# Designing an 84-residue minibinder against a DUF3846 domain protein from Gemmiger

Target, the DUF3846 domain-containing protein (possibly one domain of it): MNQNGEIRVLYVQPGKYPEEIKIPNTLETFQKYVCGSIESVRLDRDAYIICNDEGKLLPLPPNRLYGPTDFFAGPFLICGDGGEDLISLTDSQITKYEKKYHSPLIFLELYPKPITLKCTLELYAKCRGEEHQHDTQENEHDER

Starting minibinder, the first parent: MLERAELVLELLREQGGVKPLPDEYREASDDIAIIFFRDEDGDYRSLRVYPSGRMVLERYPGIDLEEAREIKREFRREYRDELR

This is the structural model for those sequences.
Amino acid sequence: MNQNGEIRVLYVQPGKYPEEIKIPNTLETFQKYVCGSIESVRLDRDAYIICNDEGKLLPLPPNRLYGPTDFFAGPFLICGDGGEDLISLTDSQITKYEKKYHSPLIFLELYPKPITLKCTLELYAKCRGEEHQHDTQENEHDER
Amino acid sequence: MLERAELVLELLREQGGVKPLPDEYREASDDIAIIFFRDEDGDYRSLRVYPSGRMVLERYPGIDLEEAREIKREFRREYRDELR
């Protein structure tokens, strides 16, 4: 882990467009952004997703699709694969993954396979009411 | 909240997920909005929308018309409590 370096990553949150950010390449930082203990999932030959390892159990809000039958719960990071360490995404990777994960999704059903609606920010907010979040915090009371 | 439920149902129709027939039952209170409907495949479903922004699409497999009527009566009773 590079104690003195920041890396360029994509930050993908429920209900928001992907955001390019620079963060310290530390476990503590990754845990902060995913709101808990981390899990890494290979996205590509040269990229990983860092997400919450208990996101579906907590639960955190569903975020984006993972293949045709699965999904990520809660915020996640997309990082470059440097072999022994995570590294910055290249400009090409950022363009590719911003496009892949562009639209926030409304999830109407999770199992056995997700049913989702692709939205703009405005449409997502309208469907959920005018009280939508515009920052990085999770909605803690939606299960009640 | 019924307006939000109707918007979500329109999006679902447009994006090809579920095709509701026109005779939709609607009920709303401060705590929930419900649209209960039969789709083009003959299946009954409800779309439930909560103040938190949570939304749930539920299935009612294998029910007949009388069972559907009873479900509508139950929705009405649940939200027409002694406040009426």

## The site and the first parent

The site on the target is a greasy patch with a charged rim. Its strands supply I106, F107, L108, E109, I115, L117 and K118; a helix supplies L123, K126, C127 and R128; loops add L110, C119 and G129.

The binder covers it with helix 1 and strand 4. On helix 1, L7, V8, L11 and L12 face the target's L108, L117, L123 and C127, while R4 and Q15 each hydrogen-bond to the target's backbone, at R128 and K118. On strand 4, M55 lies over I106, L108, C127 and R128, L57 pairs with L108 through the backbone, and the backbone of G53 bonds to R128.

Every structure here is a model, and every verdict on binding comes from computation, not from an experiment. Each mutant is built on the parent, the best design so far, and replaces it only if it is predicted to bind better.

## Helix 1, strand 4 and the end of helix 2

The first mutant carries two mutations, V to L at position 56 on strand 4 and E to R at position 82 on helix 2. One would expect it to bind the target about as tightly as the parent, which stays. V56 has only a glancing contact with the target's L108, and L56 has the same. Position 82 has no lasting contact with either residue, so its change of charge probably goes unfelt.

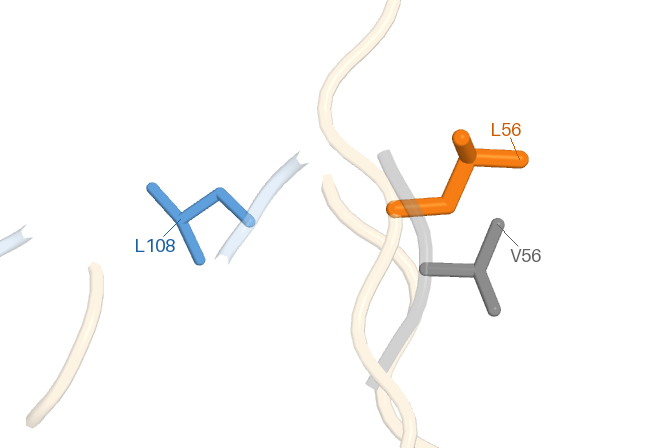
V56L beside the target's L108, with the old side chain in gray, the new one in orange and the target in blue. The close-ups each come from a single predicted structure, whose polar contacts are dashed; a bond that most other predictions lack is treated as absent in the text.

The next mutation is L to E at position 12 on helix 1. It makes predicted binding much weaker, and the parent stays. L12 sits against the target's L108 and L117, both greasy. With E12 the model finds no placement it can trust, so no new contacts can be read. A likely reason is that a negative charge is poorly suited to an oily pocket.

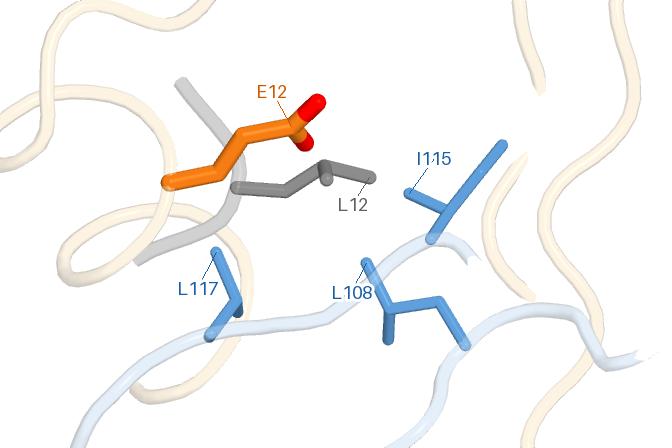
L12E, with the target's L108, I115 and L117.

V to L at position 56 now comes alone. Our calculations indicate that it is neutral toward complex formation, and the parent stays. Again both side chains only graze the target's L108. One extra carbon on a residue at the margin of the contact seems to change little.

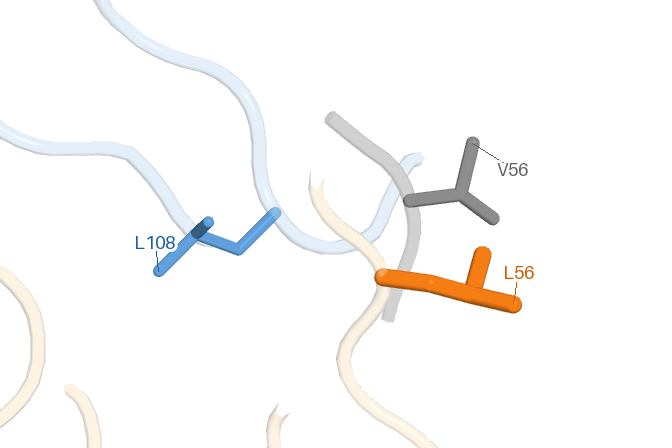
V56L on its own, with the target's L108.

E to K at position 6 on helix 1 reverses a charge. One would expect this mutant to bind just as tightly as the parent, which is kept. Neither E6 nor K6 holds a steady contact with the target, although L7 next door does. The swap probably happens too far from the target to matter.

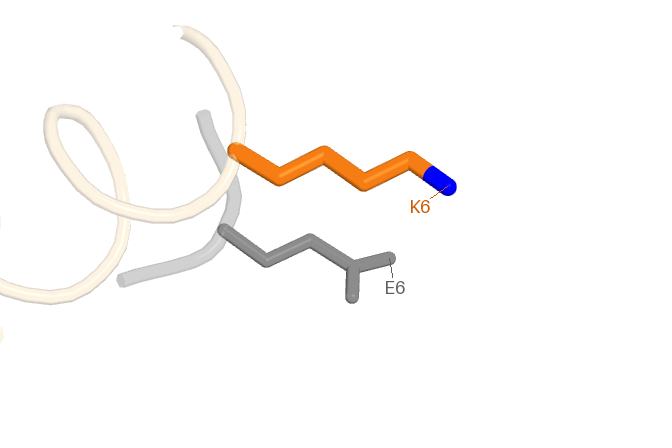
E6K on helix 1, with no target residue close enough to draw.

L to K at position 11, also on helix 1, makes predicted binding much weaker, so the parent remains. L11 rests on the target's L117 and L123. K11 leaves the model without a dependable pose. Burying a charged amine between two leucines is probably costly, much as the acid at position 12 appears to be.

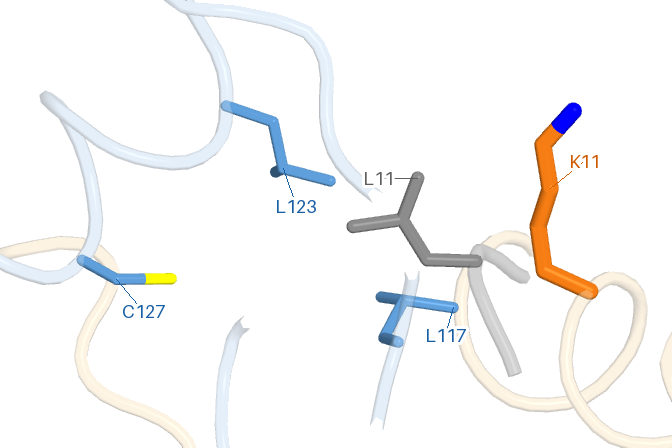
L11K, with the target's L117, L123 and C127.

## Strand 2, helix 2 and strand 4

This mutant joins I to V at position 32 on strand 2 with F to R at position 75 on helix 2. Our calculations indicate that the pair strongly favors complex formation, and the mutant becomes the parent. Neither position touches the target before or after. The gains appear elsewhere: L12 reaches the target's I115, and R54 on strand 4 forms a salt bridge with E109. L57 gives up its backbone pairing with L108, and M55 and L57 now pair with E109 instead. The contacts do not show how such distant mutations bring this about, nor which of the two matters.

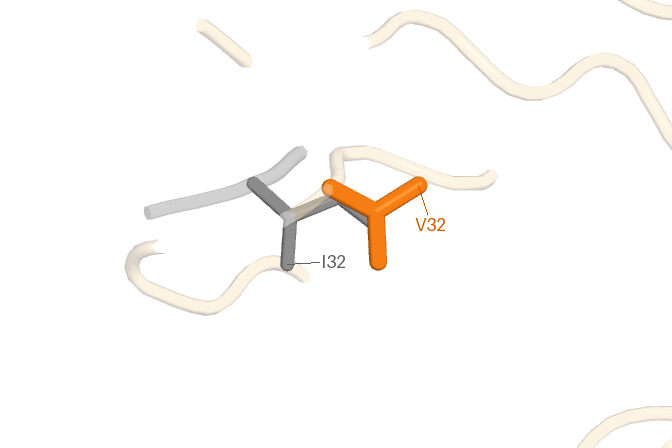
I32V on strand 2, with no target residue close enough to draw.

On the new parent, R to K at position 54 is combined with V to A at position 56. One would expect this mutant to bind more weakly than the parent, which stays. R54 had its salt bridge to the target's E109, and V56 leaned on the same residue. K54 keeps the positive charge but finds no steady contact, A56 merely brushes L108, and the binder shifts on the target. Losing the hold on E109 may explain the drop, but the two mutations cannot be separated.

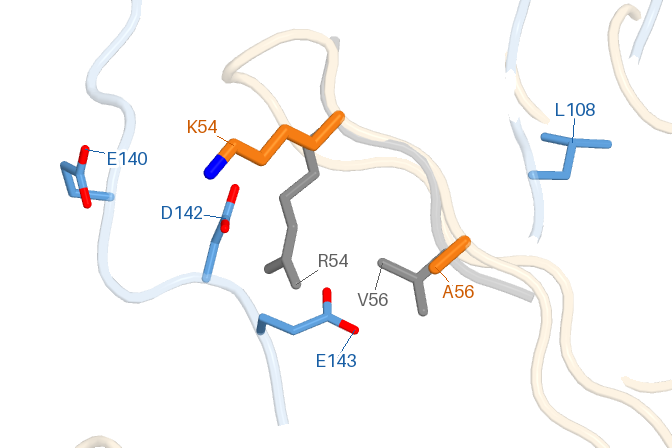
R54K and V56A, with the old binder laid onto the new pose and the target's L108, E140, D142 and E143.

## Helix 1, its following loop and the middle of strand 4

L to Q at position 7 on helix 1 makes predicted binding much weaker, and the parent stays. L7 covers the target's L123, K126 and C127; Q7 holds none of them. The binder shifts, and R4 loses its contacts with C127 and R128. R45 picks up a salt bridge with E109, which does not rescue the prediction. A polar amide is probably a poor replacement for a greasy side chain here.

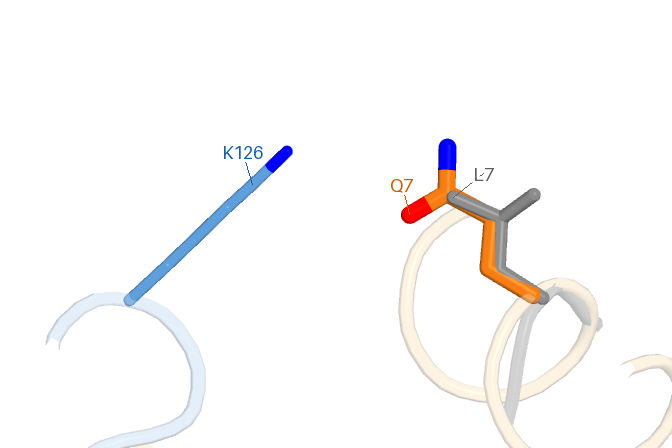
L7Q, with the old binder laid onto the new pose and the target's K126.

Two glycines change next: G to I at position 16, in the loop after helix 1, and G to W at position 53 on strand 4. Our calculations indicate that the pair strongly disfavors complex formation, so the parent stays. I16 only grazes the target's I115 and T116. W53 settles on L123, K126 and C127, the surface L7 uses in the parent, while the backbone bond from G53 to R128 disappears. R4 also loses its grip as the binder shifts. The bulk of W53 probably forces the move, though I16 is not ruled out.

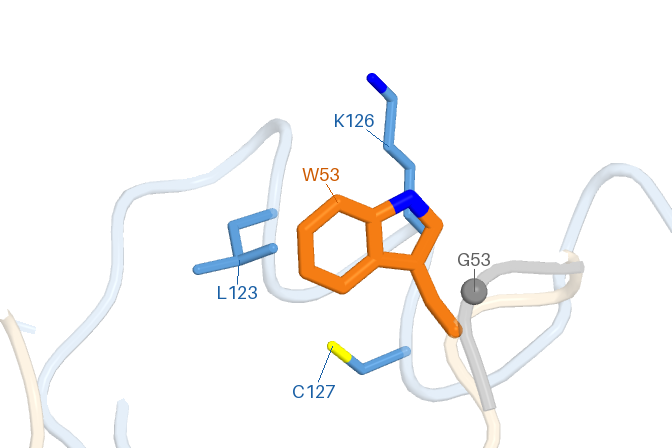
G53W, with the old binder laid onto the new pose and the target's L123, K126 and C127.

M to F at position 55 sits in the middle of strand 4. One would expect this mutant to bind far more weakly than the parent, which is kept. F55 still covers the target's I106, L108 and C127, but loses R128 and the backbone bond to E109. The salt bridge from R54 to E109 goes too, as does the contact between L12 and I115. The stiffer aromatic ring probably fits less well than the flexible methionine.

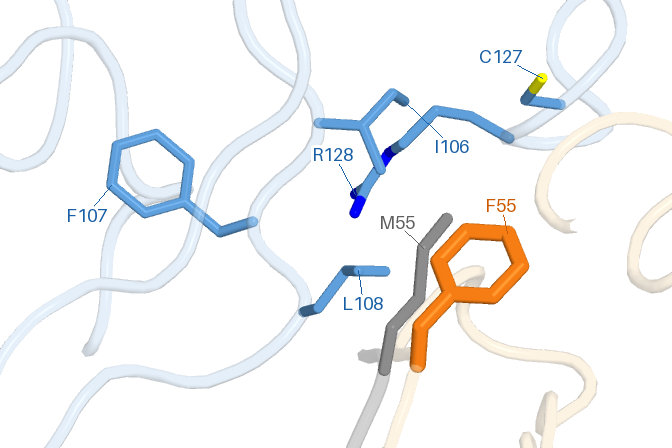
M55F, with the target's I106, F107, L108, C127 and R128.

P to S at position 22 lies in a loop away from the target. It makes predicted binding no different, and the parent stays. Neither P22 nor S22 has a steady contact. L12 loses its touch on the target's I115, yet the prediction hardly moves, so that one contact may not be decisive.

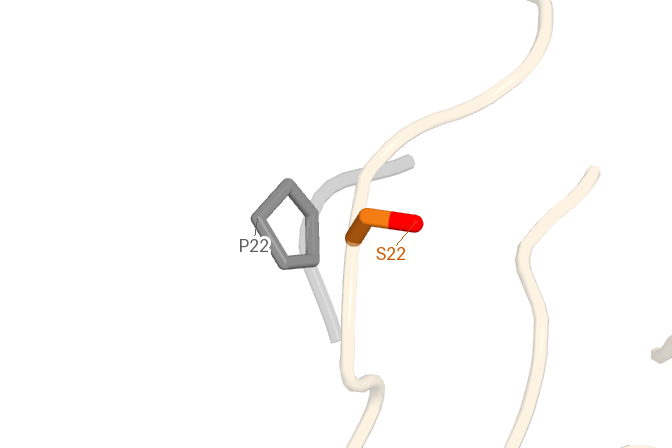
P22S in its loop, with no target residue close enough to draw.

L to N at position 12 returns to helix 1. Our calculations indicate that it strongly disfavors complex formation, and the parent remains. L12 lies on the target's L108 and I115, while N12 has no pose the model can vouch for. N is uncharged, so charge alone does not account for the trouble at this position; polarity in a greasy pocket probably does.

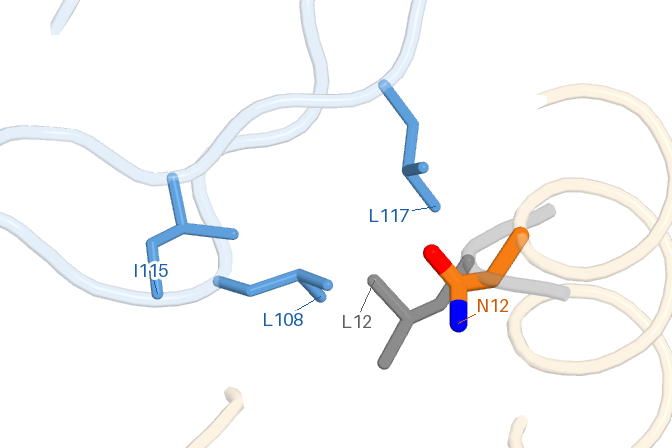
L12N, with the target's L108, I115 and L117.

R to I at position 4 makes the opposite kind of change, from charged to greasy. One would expect this mutant to bind far more weakly than the parent, which stays. R4 spreads over the target's K126, C127, R128 and G129, and its side chain hydrogen-bonds to the backbone of R128. I4 cannot make that bond, which probably contributes, and its own placement is uncertain.

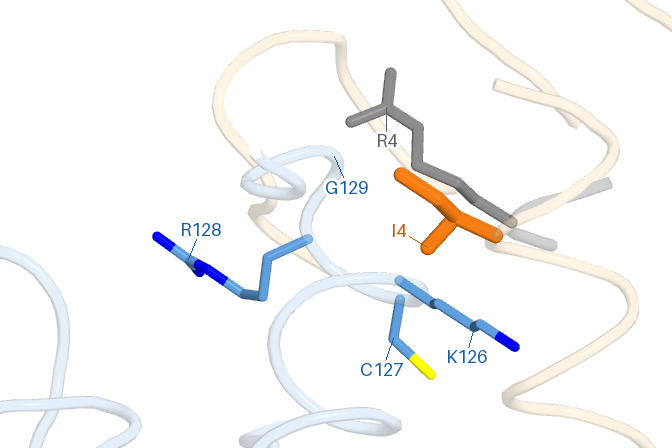
R4I, with the mutant laid onto the earlier pose and the target's K126, C127, R128 and G129.

## Strands 3 and 4 and helix 1

R to W at position 45 is on strand 3. It makes predicted binding stronger, and this mutant becomes the parent. R45 has no steady contact with the target, whereas W45 lies against L110. A large aromatic surface is a natural partner for a leucine, so the added greasy contact probably helps.

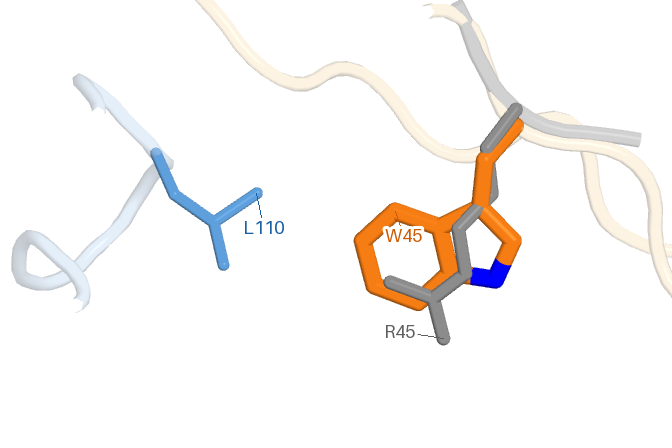
R45W, with the target's L110.

Strand 4 then takes two mutations, R to Y at position 54 and L to R at position 57. Our calculations indicate that the pair strongly disfavors complex formation, and the parent stays. R54 had the salt bridge with the target's E109; L57 covered L108 and L110 and paired with E109 through its backbone. The model places neither new side chain reliably. Y54 cannot supply the lost positive charge, and R57 puts one beside leucines; either could be to blame.

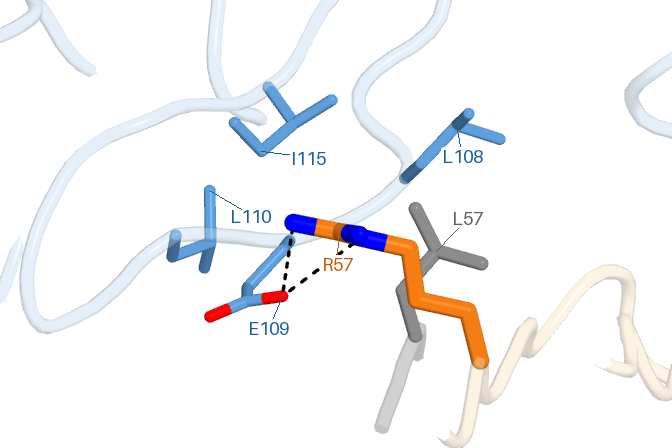
L57R, with the target's L108, E109, L110 and I115.

On helix 1, V to I at position 8 is paired with L to I at position 12. One would expect this mutant to bind more weakly than the parent, which is kept. I8 holds the same two target residues as V8, L108 and C127. I12 keeps L108 but loses I115 and L117, and R4 loses C127. Both new residues are greasy, so shape is the likelier issue, perhaps at position 12, though the pair is not separated.

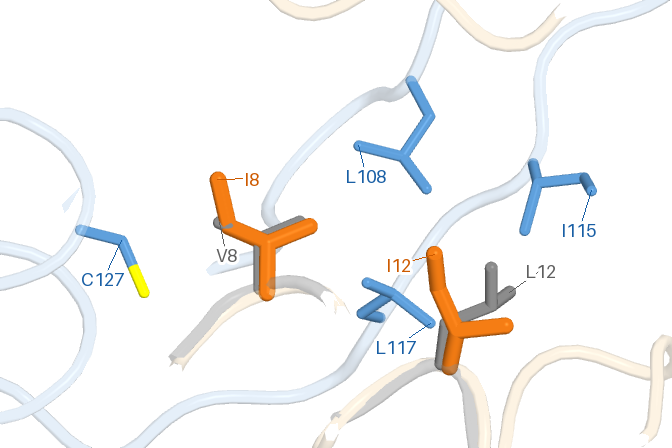
V8I and L12I, with the target's L108, I115, L117 and C127.

R to V at position 54 comes with V to H at position 56. Together they make predicted binding much weaker, and the parent stays. V54 has no steady contact and cannot replace the salt bridge to the target's E109; H56 only brushes L108. The binder shifts, and W45 comes away from L110. The lost charge at position 54 is a plausible cause, but H56 may share in it.

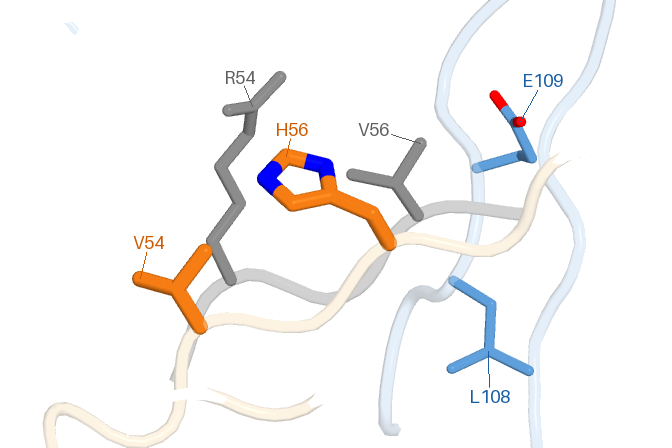
R54V and V56H, with the target's L108 and E109.

L to E at position 12 returns, now with M to Q at position 55. Our calculations indicate that the pair strongly disfavors complex formation, and the parent stays. L12 had covered the target's L108, I115 and L117, and M55 had covered I106, L108, C127 and R128. Neither replacement is placed with confidence. E12 alone was already predicted to be very damaging in the first parent, so the share due to Q55 is unknown.

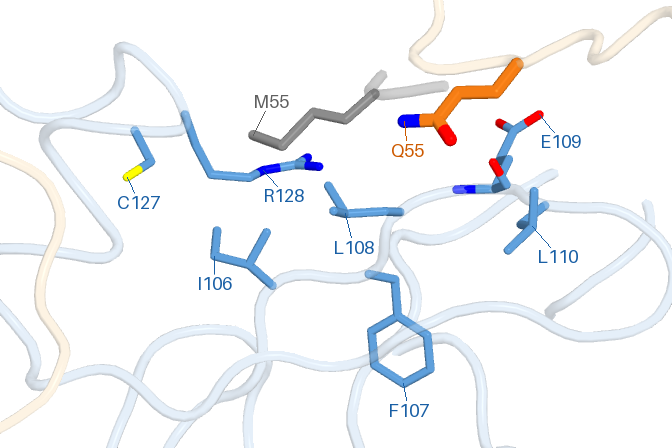
M55Q, with the mutant laid onto the earlier pose and the target's I106, F107, L108, E109, L110, C127 and R128.

The best design is therefore the one carrying I32V, F75R and R45W, predicted to bind far better than the starting minibinder: MLERAELVLELLREQGGVKPLPDEYREASDDVAIIFFRDEDGDYWSLRVYPSGRMVLERYPGIDLEEAREIKRERRREYRDELR

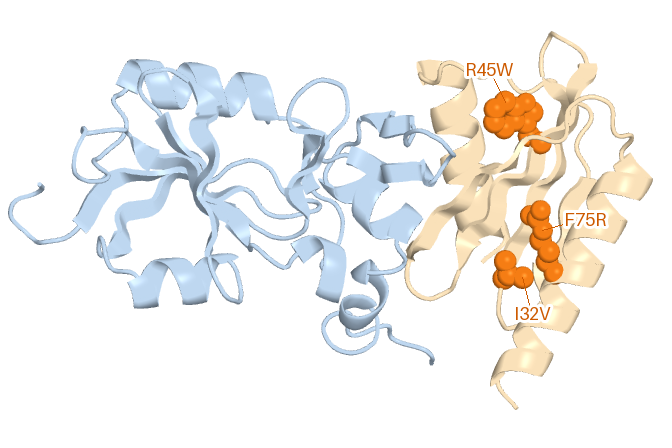
The whole complex, with the target in pale blue, the binder in pale orange and the side chains that differ from the start as orange spheres.

## What this target wants from a binder

The predictions favor a greasy face on helix 1. Positions 7 and 11 do best as leucine against the target's L123 and its neighbors; the one polar replacement tried at each is strongly disfavored. Position 12, facing L108, I115 and L117, also wants leucine. Acid and amide both fail there in the model, and isoleucine appears only in a weaker pair. At position 8, valine and isoleucine make the same contacts.

At the end of that face, position 4 favors arginine, which can reach the backbone of the target's R128; a greasy side chain does not replace it.

On strand 4, position 55 favors methionine over phenylalanine. Position 54 appears to want arginine for E109, since lysine, tyrosine and valine all occur in weaker mutants, though always beside a second mutation. Position 57 probably wants to stay greasy, and position 53 small, with the same caution. Position 56 tolerates leucine in the first parent, where it hardly touches the target.

On strand 3, tryptophan at position 45 is favored for the contact it adds with L110.

Mutations away from the target are harder to read. Those at positions 6 and 22 change little, yet the pair at 32 and 75 brings a large predicted gain that the contacts do not explain. What to avoid is clearer: polar or charged side chains in the greasy patch, and the loss of arginine at position 4.